# Designing a minibinder against a RelE/ParE family toxin

The target is a type II toxin-antitoxin system RelE/ParE family toxin.

Target sequence: MIRSFANKQTKNVFLGIREKTVPDHLVTRARAKLDRINYAKELRDLNTPTGNRLERLVGVREERYSIRVSRGWRICFTWKDGDALNVDLNNHYK

Starting binder: NKEKEAEKLLKKLTKKQLKEFIKQMNEEYAYAVKNGKGEYEDKDMEEAFELVADVADDVLEEN

A model of the two together, with the target as the first chain:
């Protein structure tokens, strides 16, 4: 279950509040991916669909992961005890 | 391959048509994910949605 967000933009997308910083055609898909994170019981639930490209991020102490939304857009989150923390929808990846 | 076939078909659409297609496709996907509470019953269909959505986003951004 999602417990916290890294920024307001990600929270707004999850809540269905309009967010100008995210392209309109991506916002609904990003929210669907956030819903999958929110309902996931185990991290491995996020291996499906394979287009999620679930990755563990290297160089950090906490168990931080990402899943793909679209080319250039990913959702990063820390996974702890069945919860997603510090959830961050961003476009800083390839 | 399926990605190139999808790209070819989607490039035949006007920009307005492509935006509407992407919107409808993403709305159906989001509805299915929410009703399944994060579990999509037809996994082959979900994989197909992901492939088409990625290709459609790429085509739209290239215009």
């Amino acid at each position: 279950m999602i417990r916290s967000f890294a920024n307001k933009q990600t929270k707004n997308v999850f809540l269905g509040i309009r967010e100008k910083t995210v392209p309109d055609h991506l916002v609904t898909r990003a929210r669907a991916k956030l819903d999958r994170i929110n309902y996931a019981k185990e991290l491995r639930d996020l291996n499906t669909p394979t287009g999620n490209r679930l990755e563990r991020l290297v160089g950090v102490r906490e168990e931080r992961y990402s899943i793909r939304v679209s080319r250039g857009w990913r959702i990063c989150f820390t996974w702890k005890d069945g919860d997603a923390l510090n959830v961050d929808l961003n476009n800083h990846y390839k | 391959n399926k990605e190139k076939e999808a790209e070819k078909l989607l490039k035949k659409l006007t920009k307005k048509q492509l935006k509407e297609f992407i919107k409808q496709m993403n709305e159906e996907y989001a509805y299915a994910v929410k009703n399944g509470k994060g579990e999509y019953e037809d996994k082959d269909m979900e994989e197909a949605f992901e492939l088409v959505a990625d290709v459609a986003d790429d085509v739209l951004e290239e215009n």

Every structure and binding outcome here is computed, and none has been measured.

## Trial 1

What do E46Y, D57K and D58W do to the starting binder, the first template?

Result: They are predicted to be strongly deleterious. Binder E46 and D57 originally form salt bridges with target R36 and R29, while D58 grazes target R71. The variant has no reliable pose, plausibly because it removes acids facing an arginine-rich surface.

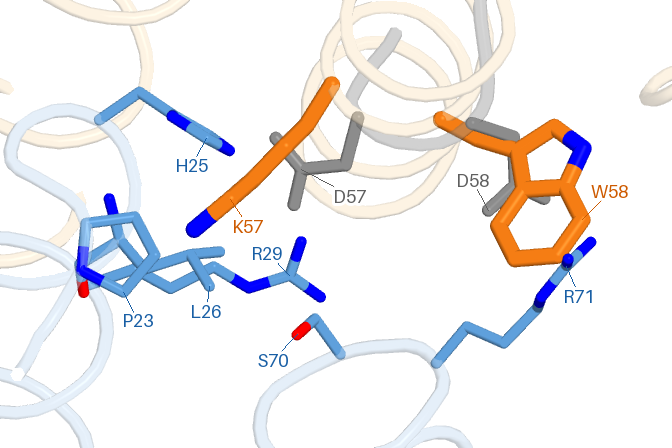
D57K and D58W, overlaid on the earlier pose near target H25, R29 and R71, with old side chains gray, new ones orange and target residues blue. The close-ups each come from a single predicted structure, whose polar contacts are dashed; the discussion ignores those that don't recur across predictions.

## Trial 2

How does the binder fare with Y29R and E47W?

Result: The pair is predicted to be highly deleterious. In the template, Y29 rests against target A32, and E47 lies on target P49 and T50, hydrogen bonding to T50 and its backbone. Tryptophan probably cannot replace those bonds, but the new pose is too uncertain to tell.

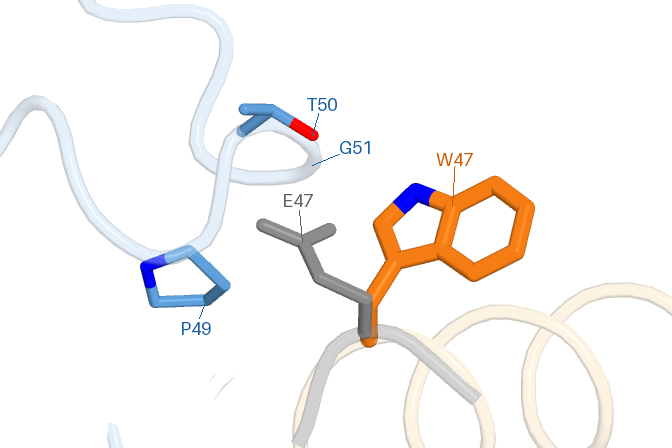
E47W, overlaid on the earlier pose near target P49, T50 and G51.

## Trial 3

What follows from Y29D with A30W?

Result: These edits are predicted to be deleterious, and no dependable pose emerges. Aspartate offers less surface to target A32 than tyrosine does. Binder A30 only brushes target T28 and A32, but tryptophan may still be too large there.

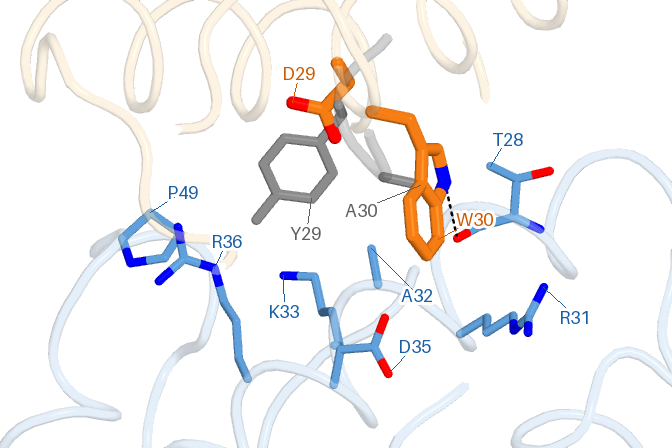
Y29D and A30W near target T28, A32 and R36.

## Trial 4

What is the effect of N26S and E50S?

Result: The pair is predicted to be beneficial and gives the new template. Binder S26 stays against target T28 and R29 but lacks asparagine's hydrogen bond to the target H25 backbone. S50 keeps touching target P49 while giving up salt bridges to R29 and K33.

These losses do not explain the gain. Contacts made elsewhere may: binder K19 now meets target H25, and binder D57 reaches target R68 and S70.

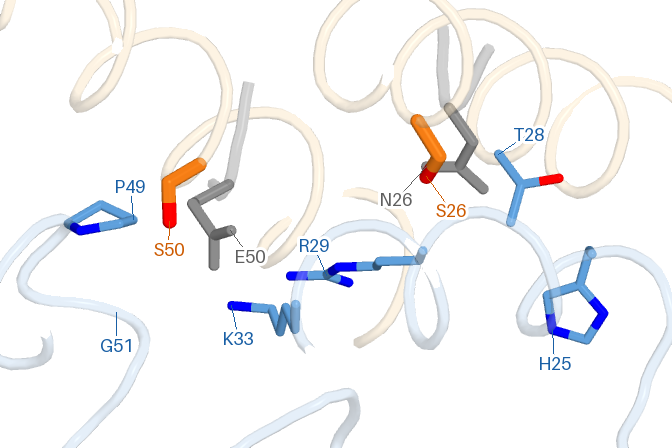
N26S and E50S near target T28, R29, K33 and P49.

## Trial 5

What happens with D54N alone?

Result: This edit is predicted to be beneficial and joins the template. Binder D54, on the third helix, forms salt bridges with target R29 and R68. N54 hydrogen bonds to them instead, lies against R68 and adds a bond to the target G51 backbone. An amide can donate as well as accept hydrogen bonds, which may suit this site better than a negative charge.

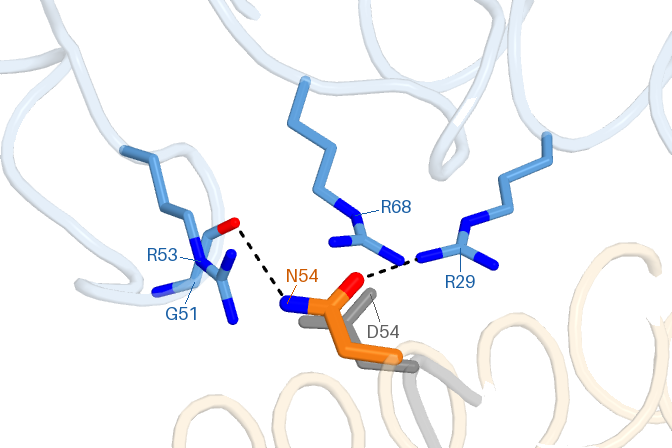
D54N near target R29, G51 and R68.

## Trial 6

How do K19S, E47V and A53Y compare with the template?

Result: Together they are predicted to be severely deleterious, leaving the pose unresolved. Serine shortens the side chain touching target H25, valine cannot form glutamate's hydrogen bonds with target T50, and tyrosine adds bulk near target R29. Any of these could contribute.

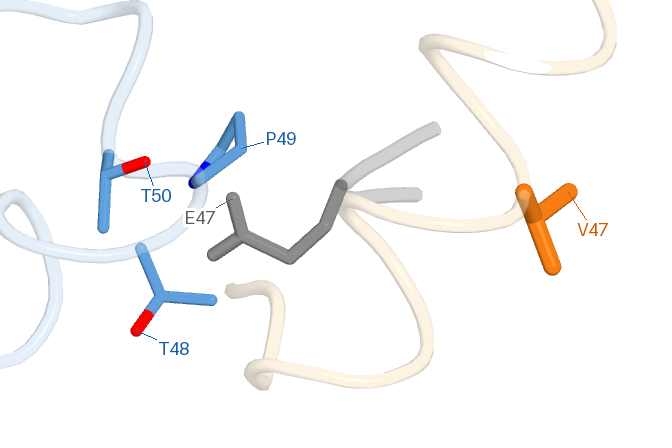
E47V, overlaid on the earlier pose near target T48, P49 and T50.

## Trial 7

What comes of S26E, E46D and D57E?

Result: The combination is predicted to be deleterious. Binder E26 gains a salt bridge to target R29, and D46 preserves the one to R36. E57, however, leaves target R68, S70 and R71 for H25 and L26. Binder N54 also loses its hydrogen bond to target R68, and binder K19 and I22 release target H25. These losses may outweigh the added charge pair.

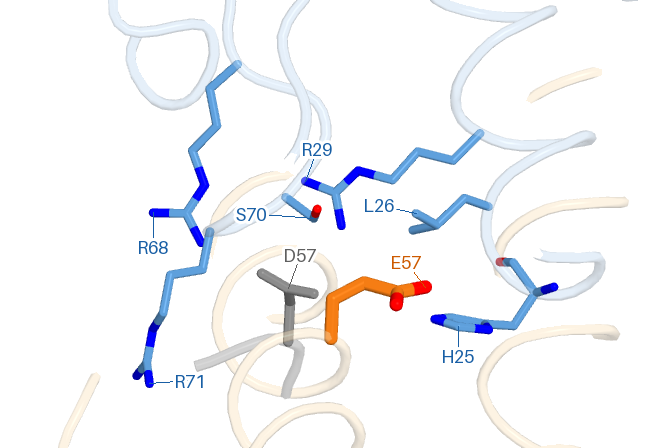
D57E near target H25, L26, R68 and S70.

## Trial 8

What do A53I and D58E change?

Result: Their effect is predicted to be deleterious. Binder I53 presses on target R29, which alanine hardly reaches, and E58 adds target R71 to aspartate's salt-bridge partner, R68. Yet binder N54 loses its bond to the target G51 backbone and its packing against R68. The larger side chains may disturb the site favored in trial 5.

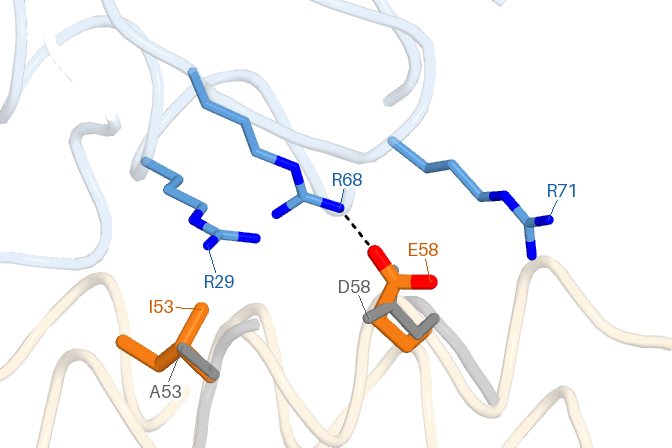
A53I and D58E near target R29, R68 and R71.

## Trial 9

How does the template respond to K19R, V33A and N54A?

Result: The set is predicted to be strongly deleterious, with no trustworthy pose. Alanine cannot make the side-chain bonds of binder N54 to target R29, G51 and R68, a likely cost. The edits at binder 19, beside target H25, and 33, near target R36, may matter too.

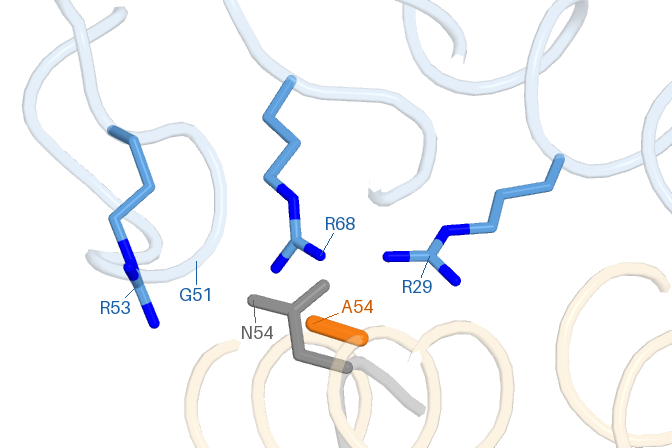
N54A near target R29, G51 and R68.

## Trial 10

What happens when Y40R accompanies S50E?

Result: This pair is predicted to be beneficial and is carried forward. Binder Y40, in a loop, scarcely reaches target R36. R40 lies against target R36 and T48 and hydrogen bonds to the backbone of D45 and T48, which may offset the like charge of R36. Binder E50 restores salt bridges to target R29 and K33, and binder V33 settles against target R36 and Y39. Neither edit is tested alone.

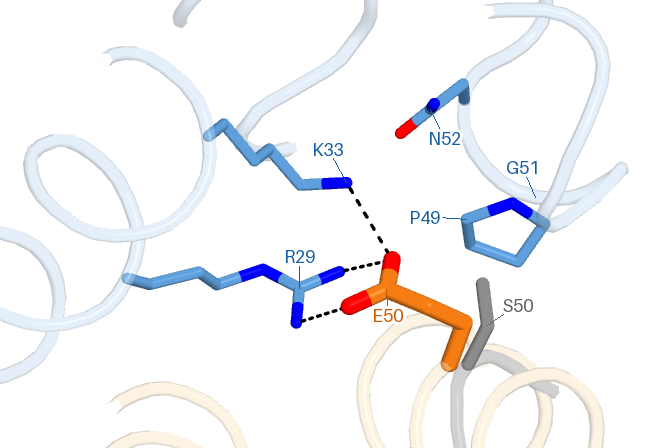
S50E near target R29, K33 and P49.

## Trial 11

What do I22V, V33I and R40S bring?

Result: They are predicted to be highly deleterious. Binder V22 still touches target H25, while I33 keeps target R36 but exchanges Y39 for A32. S40 makes no lasting contact, so losing arginine's backbone bonds is a plausible cause.

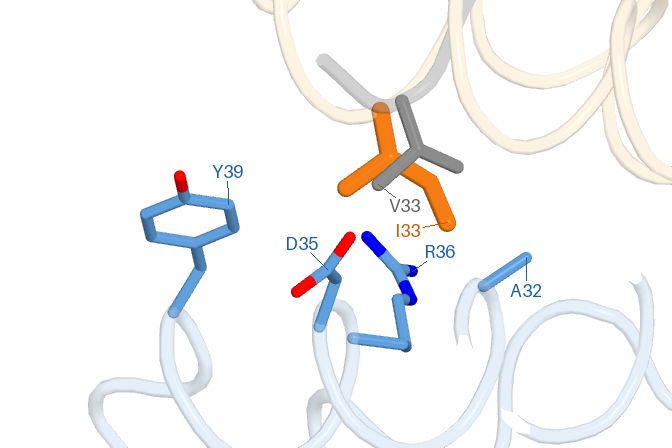
V33I near target A32, R36 and Y39.

## Trial 12

What is the outcome of E39K with M45S?

Result: The edits are predicted to be strongly deleterious. Binder E39 only skims target R36, and K39, M45 and S45 have no persistent target contact. The effect may be indirect, since binder V33 comes away from target R36 and Y39.

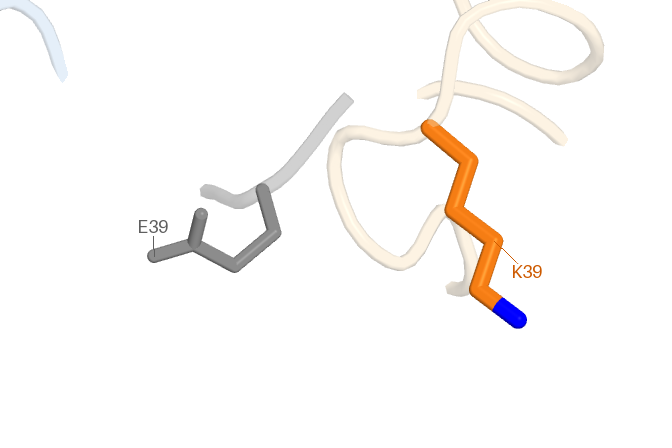
E39K, with the old binder overlaid on the new pose and no target residue close enough to draw.

## Trial 13

How do S26P, G38A and E61L fare?

Result: All together, they are predicted to be severely deleterious, and the pose becomes unreliable. Proline may distort the binder's second helix where it meets target T28 and R29. Alanine restricts the loop near target R36 and Y39, and leucine removes an acid lying against target R71.

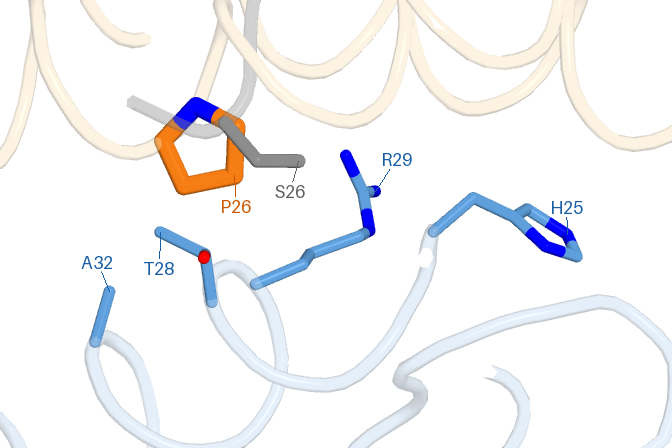
S26P near target H25, T28 and R29.

## Trial 14

What results from S26R and D58Y?

Result: This variant's edits are predicted to be highly deleterious. Arginine puts positive charge where serine touches target R29, and tyrosine cannot form aspartate's salt bridge with target R68. Without a credible pose, these explanations remain inferences.

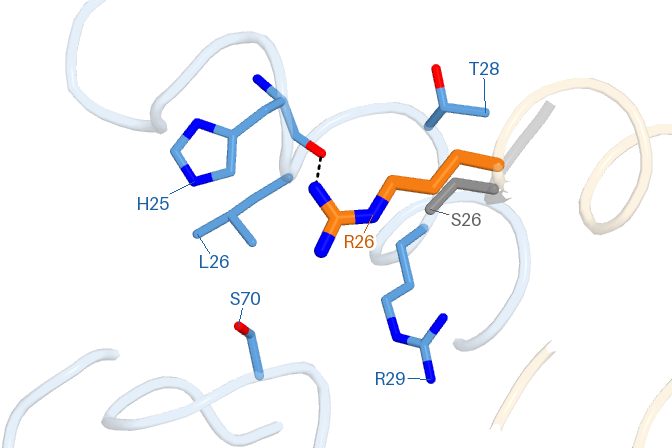
S26R near target H25, T28 and R29.

## Trial 15

What do K19E, V33A and R40Y do?

Result: The trio is predicted to be strongly deleterious, and no pose is dependable. The edits reverse a charge beside target H25, shrink the side chain against target R36 and Y39, and remove the arginine bonded to the target's backbone at D45 and T48.

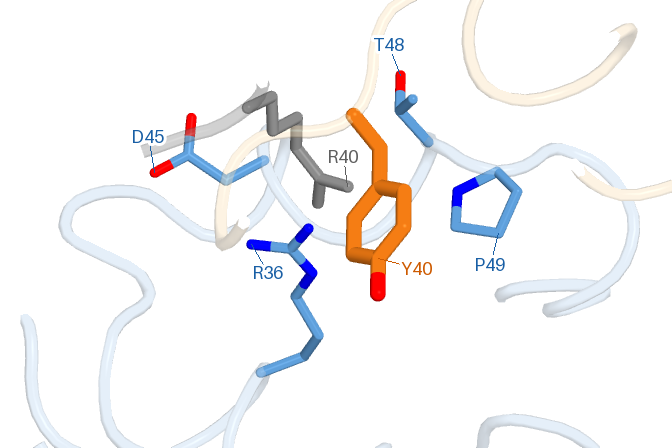
R40Y, overlaid on the earlier pose near target R36, D45 and T48.

## Trial 16

What if K19E and R40Y come with E50A instead?

Result: This set is also predicted to be strongly deleterious. Binder E19 keeps contact with target H25, but Y40 merely grazes target R36. A50 retains target P49 without the salt bridges to R29 and K33, and binder V33 loses its packing. Reversing the gains of trial 10 probably contributes.

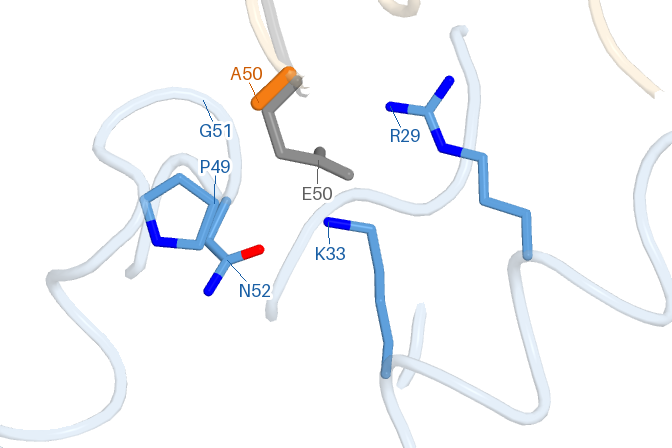
E50A near target R29, K33 and P49.

## Trial 17

What is the effect of A53K and N54K?

Result: The lysines are predicted to be severely deleterious, yielding no reliable pose. Binder A53 sits near target R29, and N54 bonds to target R29, G51 and R68. Positive charges here would probably repel the arginines and disrupt those bonds.

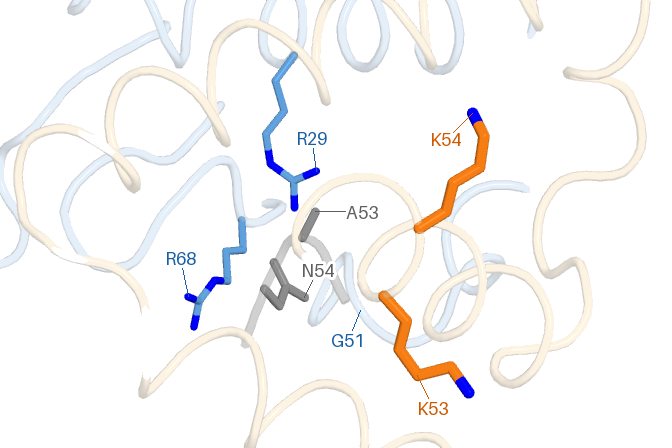
A53K and N54K, overlaid on the earlier pose near target R29, G51 and R68.

## Trial 18

How do K23R, E39K and K43P compare with the template?

Result: They are predicted to be beneficial and are kept. Before and after, binder 23 only brushes target H25, 39 only brushes target R36, and 43 makes no lasting contact. The contacts do not explain the gain. E39K also appears in trial 12, so its own effect is unclear.

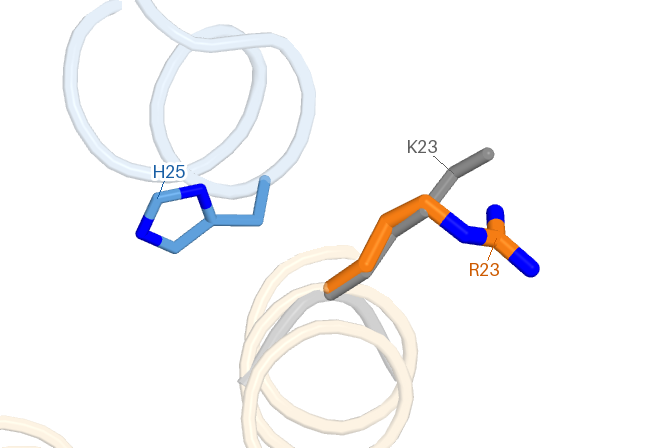
K23R near target H25.

## The resulting design

Trial 18 gives the best design, with predicted binding far better than the starting binder's and a confidently modelled interface. It carries K23R, N26S, E39K, Y40R, K43P and D54N, with E50 restored.

Final binder: NKEKEAEKLLKKLTKKQLKEFIRQMSEEYAYAVKNGKGKREDPDMEEAFELVANVADDVLEEN

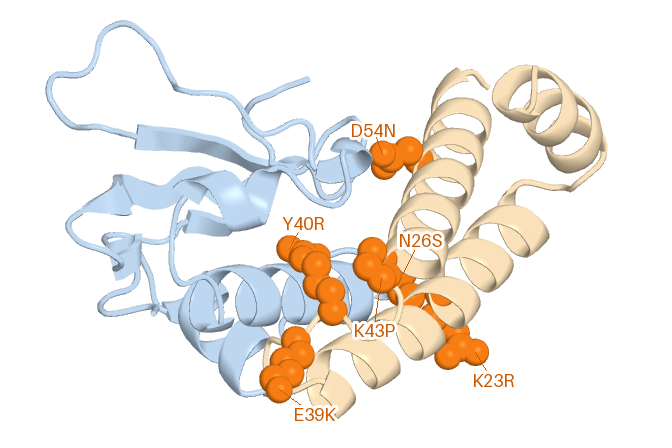
The final complex, with the target pale blue, the binder pale orange and side chains that differ from the start as orange spheres.

## What the predictions favor

The predictions favor acids along the binder's third helix: E46 facing target R36, E50 facing R29 and K33, and D57 and D58 facing R68. Binder E47 supplies hydrogen bonds to target T50. At binder 54, the only position tested alone, neutral asparagine is preferred to aspartate, apparently because it links the target's arginines with the G51 backbone.

In the binder's loop, the favored designs have a long hydrogen-bond donor, R40, reaching the target backbone at D45 and T48. On the second helix they keep a small serine at 26, with packing from K19 and I22 against target H25, Y29 against A32, and V33 against R36 and Y39.

The predictions disfavor sets of edits that put positive charge near target R29, enlarge binder 53, lengthen the acids at 57 or 58, place proline at 26, or remove E47, N54 or R40. Because these edits come in groups, their individual costs remain uncertain.